Client: My target is an acyl-CoA thioesterase from Actinomycetota, or possibly one domain of it. Where does my 75-residue minibinder sit on it?

Consultant: Along an exposed β-strand, with a helix and some loops nearby. Every structure and outcome here is a computed view of the interface, not a laboratory measurement.

Client: The target sequence is: MDAPEAPRFTTQVRVRYADTDAAGVAYYANYLVFFEVARVELLRALGCPITEVEARGFHLPVIEAHVRYRRPARLDDLLDVTLVKGRVGPASFDFDYEVTRDAELVTTGWTRLACVDAGSGRAVALPDWLLELFERIPASAGAAR

The starting binder, my first baseline, is: MSKKMVKAEVFDENGKLVEVKVIPKEDLMSFVKSKDGMVVAILLDENGEEDLDELEVYVFERKLAKELGIEFEDN

Folding the sequences together gives this model.
């Protein structure tokens, strides 16, 4: 495989009425949903949609997340959600996210996901096929969070 | 008040606000790591008003991580 200078994966998300609650809580929880869209679409683009991960007997639940809010997103904004691979551990891995609107930074964040065997419900080492997929994902620049 | 303060809002799995606490900014990470679920932290200015440019959200699935054998350091 070639060097980690491959293009970063980006997908688009439209902010819907349901995403915009007056309480502020819905804004913040919605970025976690936007992050999920991005990682699900990344796996699809790599030829391993989330249903294939499930069929192979694994779940990838989020166990930690952090979101830093920079600018508001509003109804009908079209957001670019870009992600890169962060830390890859033996039984967990991170994605780092940037959310932009017209190239202007809106939000940053990261998620840590566990690799779980669906049959046992226990954390397990990332299977080789998943590690091979991750080799195709550009890594973060290593900036501190 | 010369010390930076944050308002920490804790939400349960249903998105319901269950705790609000004003704490020194330096105590934020220990507060966050003691919670299971979502914490929204908003920096307060010297008048106690929210500075929405300094807002962060943290999520810890503490119960799940423990069941999986993935530990957070402290309670």
């Amino acid at each position: 495989m070639d060097a980690p200078e491959a293009p970063r994966f980006t997908t688009q998300v439209r902010v819907r009425y349901a995403d915009t609650d007056a309480a502020g809580v819905a804004y913040y929880a919605n970025y976690l949903v936007f992050f999920e869209v991005a990682r699900v679409e990344l796996l699809r683009a790599l030829g391993c949609p989330i249903t294939e991960v499930e069929a192979r007997g694994f779940h990838l639940p989020v166990i930690e997340a952090h979101v830093r809010y920079r600018r508001p997103a509003r109804l009908d904004d079209l957001l670019d959600v870009t992600l890169v691979k962060g830390r890859v551990g033996p039984a967990s891995f991170d994605f780092d996210y940037e959310v932009t609107r017209d190239a202007e930074l809106v939000t940053t964040g990261w998620t840590r996901l566990a690799c779980v065997d669906a049959g046992s419900g226990r954390a397990v080492a990332l299977p080789d096929w998943l590690l091979e997929l991750f080799e195709r994902i550009p890594a973060s620049a290593g900036a501190a969070r | 008040m010369s010390k930076k303060m944050v308002k920490a809002e804790v939400f349960d799995e249903n998105g319901k606000l269950v705790e609000v606490k004003v704490i020194p900014k330096e105590d934020l990470m220990s507060f966050v790591k003691s919670k299971d679920g979502m914490v929204v932290a908003i920096l307060l200015d010297e008048n106690g008003e929210e500075d929405l440019d300094e807002l962060e959200v943290y999520v810890f699935e503490r119960k799940l991580a423990k069941e999986l054998g993935i530990e957070f350091e402290d309670n």

Mutations are always in the binder, and each mutant is built on the best design so far. Suppose Phe11→Tyr and Leu55→Met were present. Phe11 rests on the target's Val25, while Leu55 lies against its Tyr69 and shares a backbone hydrogen bond with it. Would the predicted binding be poorer?

Consultant: No, about as good as before, so the baseline stays. Tyr11 only grazes Val25, and Met55 keeps both contacts with Tyr69. A backbone bond can survive a change of side chain, which may explain the tolerance.

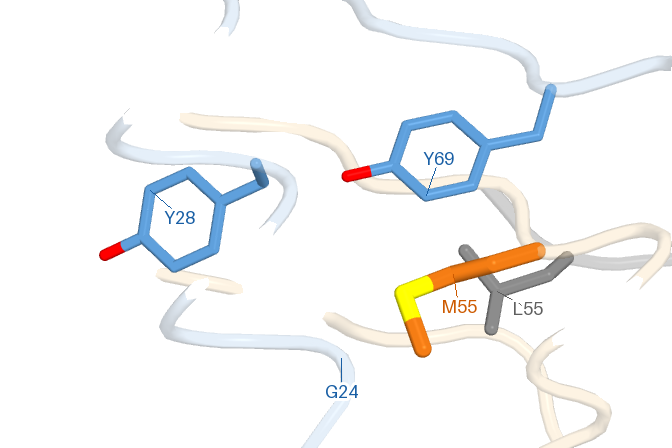
Leu55→Met near the target's Tyr28 and Tyr69, with the old side chain gray, the new one orange and target residues blue. Dashes in these pictures mark polar contacts in a single prediction; the discussion ignores those that don't recur across predictions.

Client: Should I expect Val57→Met with Val59→Leu to leave binding intact, or change it? Both sit in the binder's fourth strand. Val57 touches the target's Tyr28 and Val67, Val59 touches its Ala65, and their backbones bond to Val67 and Ala65 respectively.

Consultant: Change it, much for the worse, in the prediction. The mutant has no reliable placement, so I can't describe new contacts. Valine favors strands, and longer side chains may crowd the pairing.

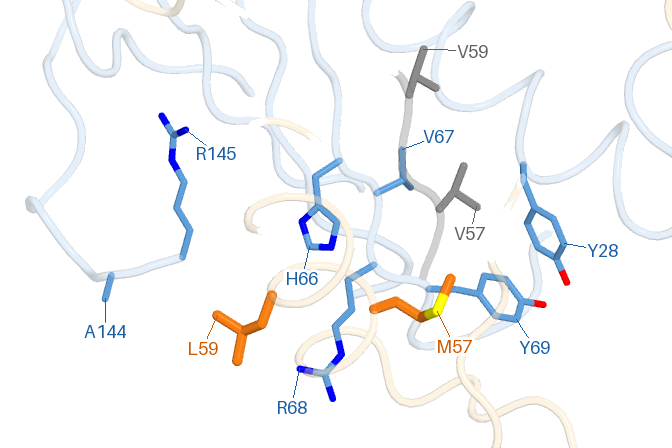
Val57→Met and Val59→Leu laid onto the baseline's pose, near the target's Tyr28 and His66 to Tyr69.

Client: State how Val59→Met with Leu68→Lys alters the interaction. Val59 pairs with the target's Ala65, and Leu68, in the binder's second helix, lies against the target's Val116, Arg122 and Ala123.

Consultant: The predicted interaction is diminished. Again the pose is uncertain. Methionine might fit the strand poorly, or lysine's charge might be unwelcome beside Val116 and Arg122.

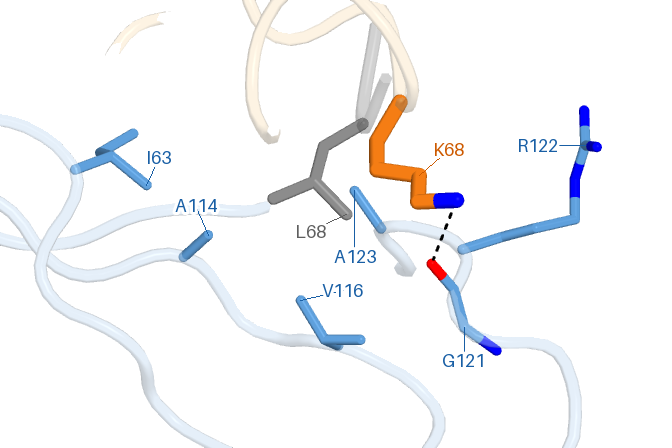
Leu68→Lys beside the target's Val116, Arg122 and Ala123.

Client: In the binder's fourth strand, Glu56 hydrogen-bonds to the target's His66 and forms a salt bridge with its Arg68, and Phe60 leans on its Glu64. If Glu56→Asp and Phe60→Arg went in, would the modelled complex be more or less stable?

Consultant: Far more stable in the model, and this becomes the baseline. Asp56 keeps both polar links and now nestles against His66, while Arg60 adds a salt bridge to Glu64. The binder's Leu68 gains a backbone bond to the target's Ala123, though its Leu64 leaves the target's Ile63. Matching charges along the strand probably helps, but the two mutations share the credit.

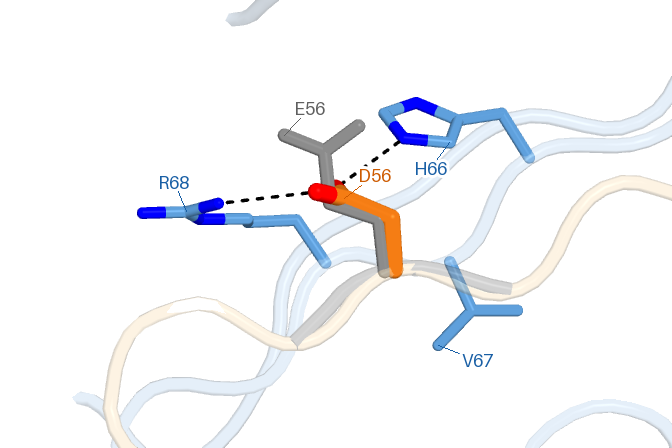
Glu56→Asp beside the target's His66 and Arg68.

Client: Tell me whether Asp53→Trp with Arg60→Asn leaves predicted binding better or worse. Asp53, in a loop, only brushes the target's Tyr69 and Arg70, and Arg60 has that salt bridge.

Consultant: Much worse, as predicted. Trp53 reaches the target's Pro72, but Asn60 loses Glu64 and merely grazes Ile63. A short, neutral side chain can't supply a salt bridge, which is a likely cost.

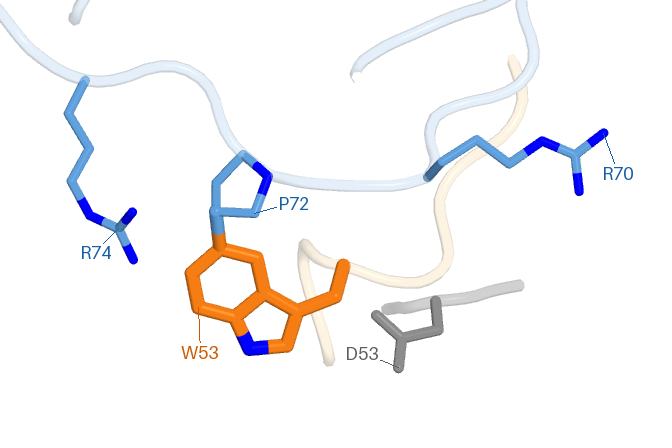
Asp53→Trp near the target's Arg70, Pro72 and Arg74.

Client: Does Asp53→Glu with Glu61→Ala reduce the computed affinity? Asp53 is peripheral, and Glu61, just past the strand, touches the target's Ile63 and bonds to its backbone.

Consultant: No, the computed affinity stays about as is, and so does the baseline. Glu53 remains marginal, and Ala61 keeps both contacts with Ile63. Position 61 seems to work mainly through its backbone.

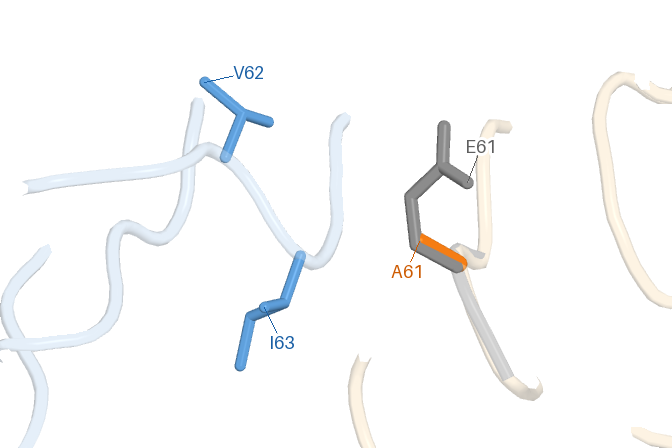
Glu61→Ala beside the target's Val62 and Ile63.

Client: Suppose Val59→Tyr and Arg60→Lys were present, where the old residues meet the target's Ala65 and Glu64. Would this be a poorer binder in the model?

Consultant: Yes, a far poorer one is predicted. Yet Tyr59 keeps the Ala65 contacts and adds the target's Val62, and Lys60 keeps the salt bridge. The contacts don't explain it, though a bulky ring might strain the strand pairing.

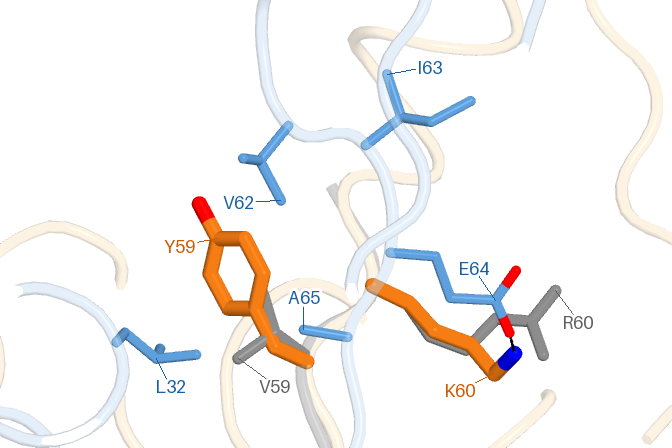
Val59→Tyr and Arg60→Lys along the target's Val62 to Ala65, with Leu32 nearby.

Client: Should I expect Val57→Ile with Leu68→Met to change binding? Val57 now touches the target's Tyr28, Val67 and Tyr69, and Leu68 touches its Val116 and bonds to Ala123.

Consultant: Expect it to stay roughly intact, with no new baseline. Ile57 gives up Tyr69, Met68 adds the target's Pro61, and both backbone bonds hold. Isoleucine keeps valine's branching near the backbone, and methionine keeps position 68 hydrophobic, which probably makes these mild changes.

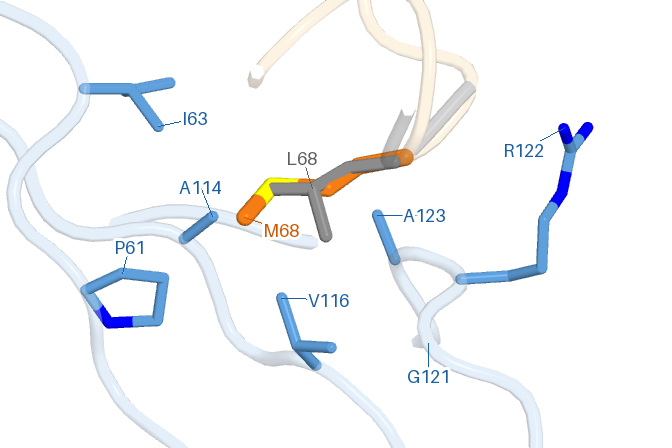
Leu68→Met among the target's Pro61, Val116 and Ala123.

Client: State how Val59→Trp with Phe72→Asn alters the interaction. Val59 sits on the target's Ala65, and Phe72, in the binder's tail, lies on the target's Glu64.

Consultant: The predicted interaction is greatly diminished, and no dependable pose emerges. Tryptophan may be too large for position 59, though losing the ring at 72 could also matter.

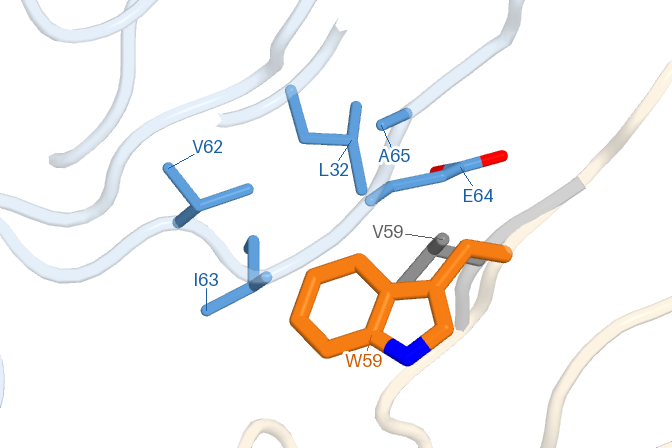
Val59→Trp near the target's Leu32, Val62 and Ala65.

Client: Leu55 now touches the target's Tyr28 and Tyr69, and Ile70, in the loop after the binder's second helix, touches the target's Ile63 and Ala123. With Leu55→Ile and Ile70→Phe, would the modelled complex be more or less stable?

Consultant: More stable, by prediction, so both are carried forward. Ile55 keeps leucine's contacts, while Phe70 also reaches the target's Ala91, Ser92 and Ala114. The binder's Leu64 and Ala65 settle onto Ile63, and its Glu67 gains a backbone hydrogen bond to the target's Arg122. The ring plausibly fills a shallow hollow lined with small residues, although isoleucine's liking for strands may contribute too.

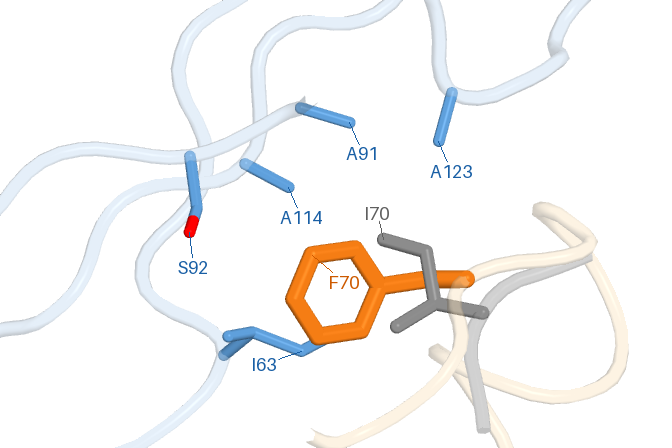
Ile70→Phe among the target's Ile63, Ala91, Ser92, Ala114 and Ala123.

Client: Tell me whether Asp56→Leu with Tyr58→Asp leaves predicted binding better or worse. Asp56 links to the target's His66 and Arg68, and Tyr58 lies against His66.

Consultant: The prediction is far worse. Both new residues touch His66, and Leu56 touches Arg68, but the hydrogen bond and salt bridge are gone, as are the helix's bonds to Arg122 and Ala123. Leucine can't replace a carboxylate's polar links, and aspartate is probably a poor substitute for a ring in a strand.

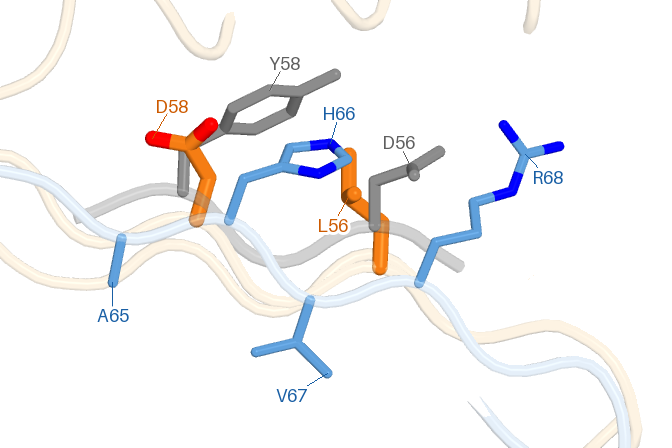
Asp56→Leu and Tyr58→Asp facing the target's His66 and Arg68.

Client: Does Glu54→Thr with Phe70→Tyr reduce the computed affinity? Glu54, just before the strand, forms a salt bridge with the target's Arg68, and Phe70 occupies that hollow.

Consultant: No, it is predicted to stay about level, and the baseline stands. Thr54 has no lasting contact. Tyr70 loses Ala114 but hydrogen-bonds to Ser92. Either the bridge from 54 matters little or the new bond offsets it.

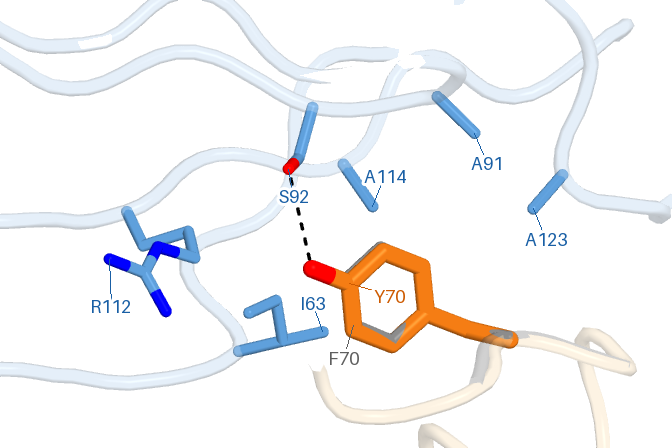
Phe70→Tyr near the target's Ile63, Ala91, Ser92 and Ala123.

Client: Suppose Asp56→Glu and Tyr58→Ala were present, again at the pair facing the target's His66 and Arg68. Would predicted binding be poorer?

Consultant: Yes, much poorer in the model. Glu56 keeps the Arg68 salt bridge but misses His66, and Ala58 offers that histidine only a methyl group. Glutamate did bond to His66 in the starting design, beside Tyr58, so the missing ring may matter as well as the acid's length.

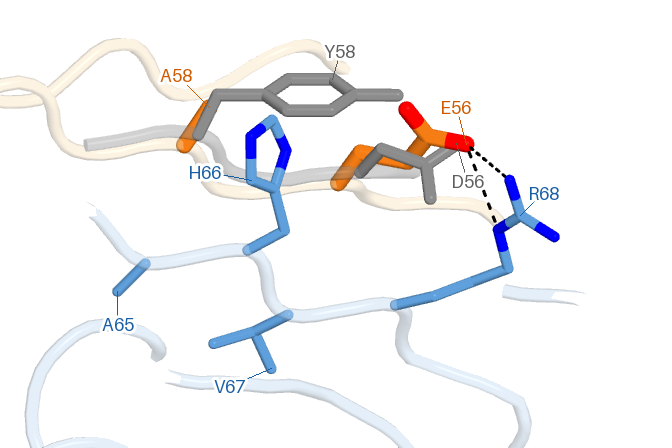
Asp56→Glu and Tyr58→Ala beside the target's His66 and Arg68.

Client: Should I expect Phe11→Asn with Val40→Ile to change binding? Phe11 no longer has a steady partner, and Val40, in the binder's third strand, touches the target's Tyr28.

Consultant: Expect it to remain about intact, so the baseline holds. Asn11 is also unengaged, and Ile40 still meets Tyr28. The binder's Glu54 loses its salt bridge while Asp56 rests on the target's Arg68, another hint that the outer bridge is dispensable.

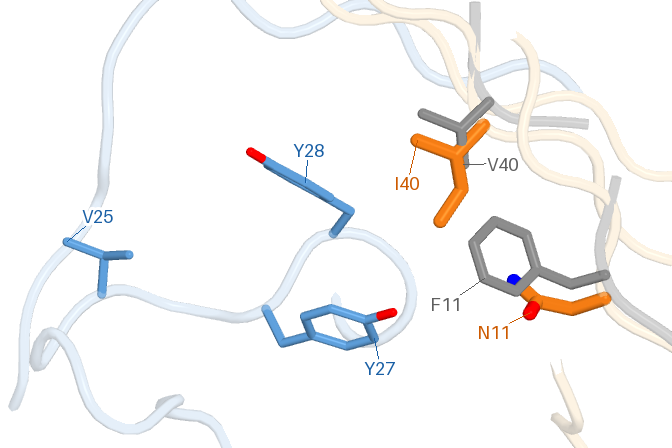
Val40→Ile and Phe11→Asn near the target's Val25, Tyr27 and Tyr28.

Client: State how Arg60→Lys with Lys66→Tyr alters the interaction. Arg60 both lies along the target's Glu64 and pairs with its charge, while Lys66, in the binder's second helix, skims the target's Arg122.

Consultant: The computed interaction is diminished. Lys60 keeps the salt bridge without the close packing, and Tyr66 finds no steady partner. Arginine's broad, flat tip may suit Glu64 better, but Tyr66 could share the blame.

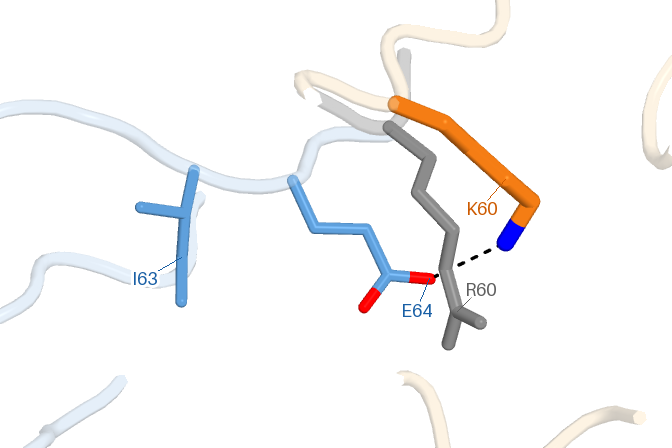
Arg60→Lys beside the target's Ile63 and Glu64.

Client: Glu54 and Asp56 both form salt bridges to the target's Arg68, and Asp56 also bonds to its His66. With Glu54→Gln and Asp56→Ser, would the modelled complex be more or less stable?

Consultant: Less stable, as modelled. Gln54 manages a hydrogen bond to Arg68, but Ser56 hardly reaches the target. Since the bridge from 54 was lost before at little cost, I suspect position 56, or leaving Arg68 without either acid.

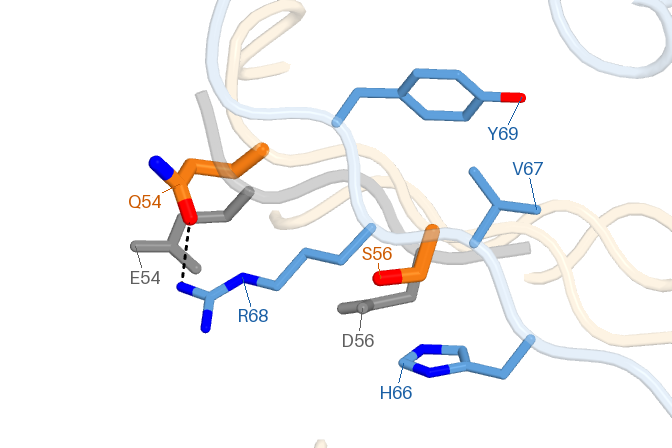
Asp56→Ser and Glu54→Gln along the target's His66 to Tyr69.

Client: Tell me whether Val59→Pro with Glu67→Lys leaves predicted binding better or worse. Val59 bonds to the backbone of the target's Ala65, and Glu67 has its backbone hydrogen bond with the target's Arg122.

Consultant: Far worse, in the prediction. Pro59 keeps a backbone bond to Ala65 and touches it and the target's Leu32, but Lys67 disengages and the binder's Leu68 loses its bond to Ala123. Proline lacks an amide hydrogen and tends to distort strands, and lysine may be repelled by Arg122.

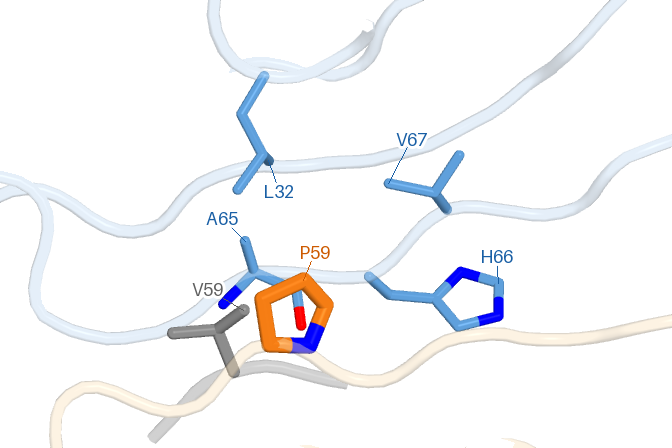
Val59→Pro near the target's Leu32 and Ala65.

Client: Does Phe11→Tyr with Glu67→Asp reduce the computed affinity? Phe11 has no steady contact, and Glu67 bonds to the target's Arg122.

Consultant: Yes, it reduces the computed affinity. Tyr11 stays unengaged, Asp67 only grazes Arg122, and the binder's Ala65 leaves the target's Ile63. Tyr11 was tolerated earlier, so Asp67 is the likelier cause, perhaps because aspartate suits helices less well.

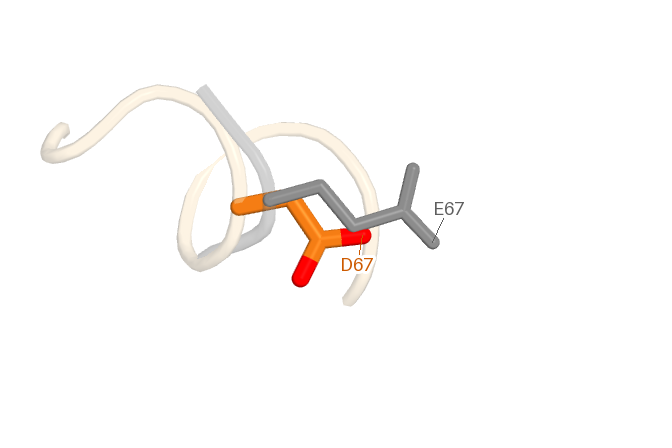
Glu67→Asp, with no target residue close enough to be drawn.

Client: Which design is best overall?

Consultant: The baseline carrying Leu55→Ile, Glu56→Asp, Phe60→Arg and Ile70→Phe. It is predicted to bind far better than the start, with a confidently modelled interface. Its sequence is: MSKKMVKAEVFDENGKLVEVKVIPKEDLMSFVKSKDGMVVAILLDENGEEDLDEIDVYVRERKLAKELGFEFEDN

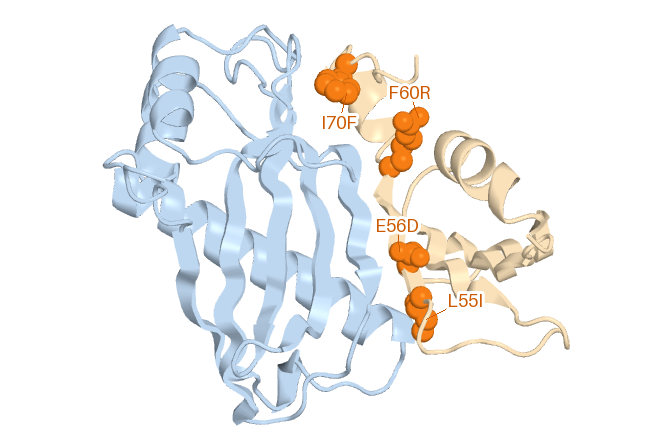
The final complex, with the target pale blue, the binder pale orange and the side chains that differ from the start as orange spheres.

Client: What does this target want from a binder?

Consultant: The predictions favor backbone pairing from binder positions 55, 57, 59 and 61 to the target's Tyr69, Val67, Ala65 and Ile63. That goes with a hydrophobic residue at 55, valine or isoleucine at 57, and valine at 59. On the strand's other face, they favor aspartate at 56 for the target's His66 and Arg68, tyrosine at 58 against His66, and arginine at 60 for Glu64. Beyond the strand, they favor glutamate at 67, a hydrophobic residue at 68 against the target's Val116, and an aromatic ring at 70 by its Ile63, Ala91 and Ser92. Binder positions 11 and 54 and the side chain at 61 look more forgiving.

The predictions argue against enlarging Val59 or making it proline, removing the acid at 56 or the ring at 58, replacing Arg60, and putting lysine at 67 or 68. Since the mutations came in pairs, each of these preferences is an inference.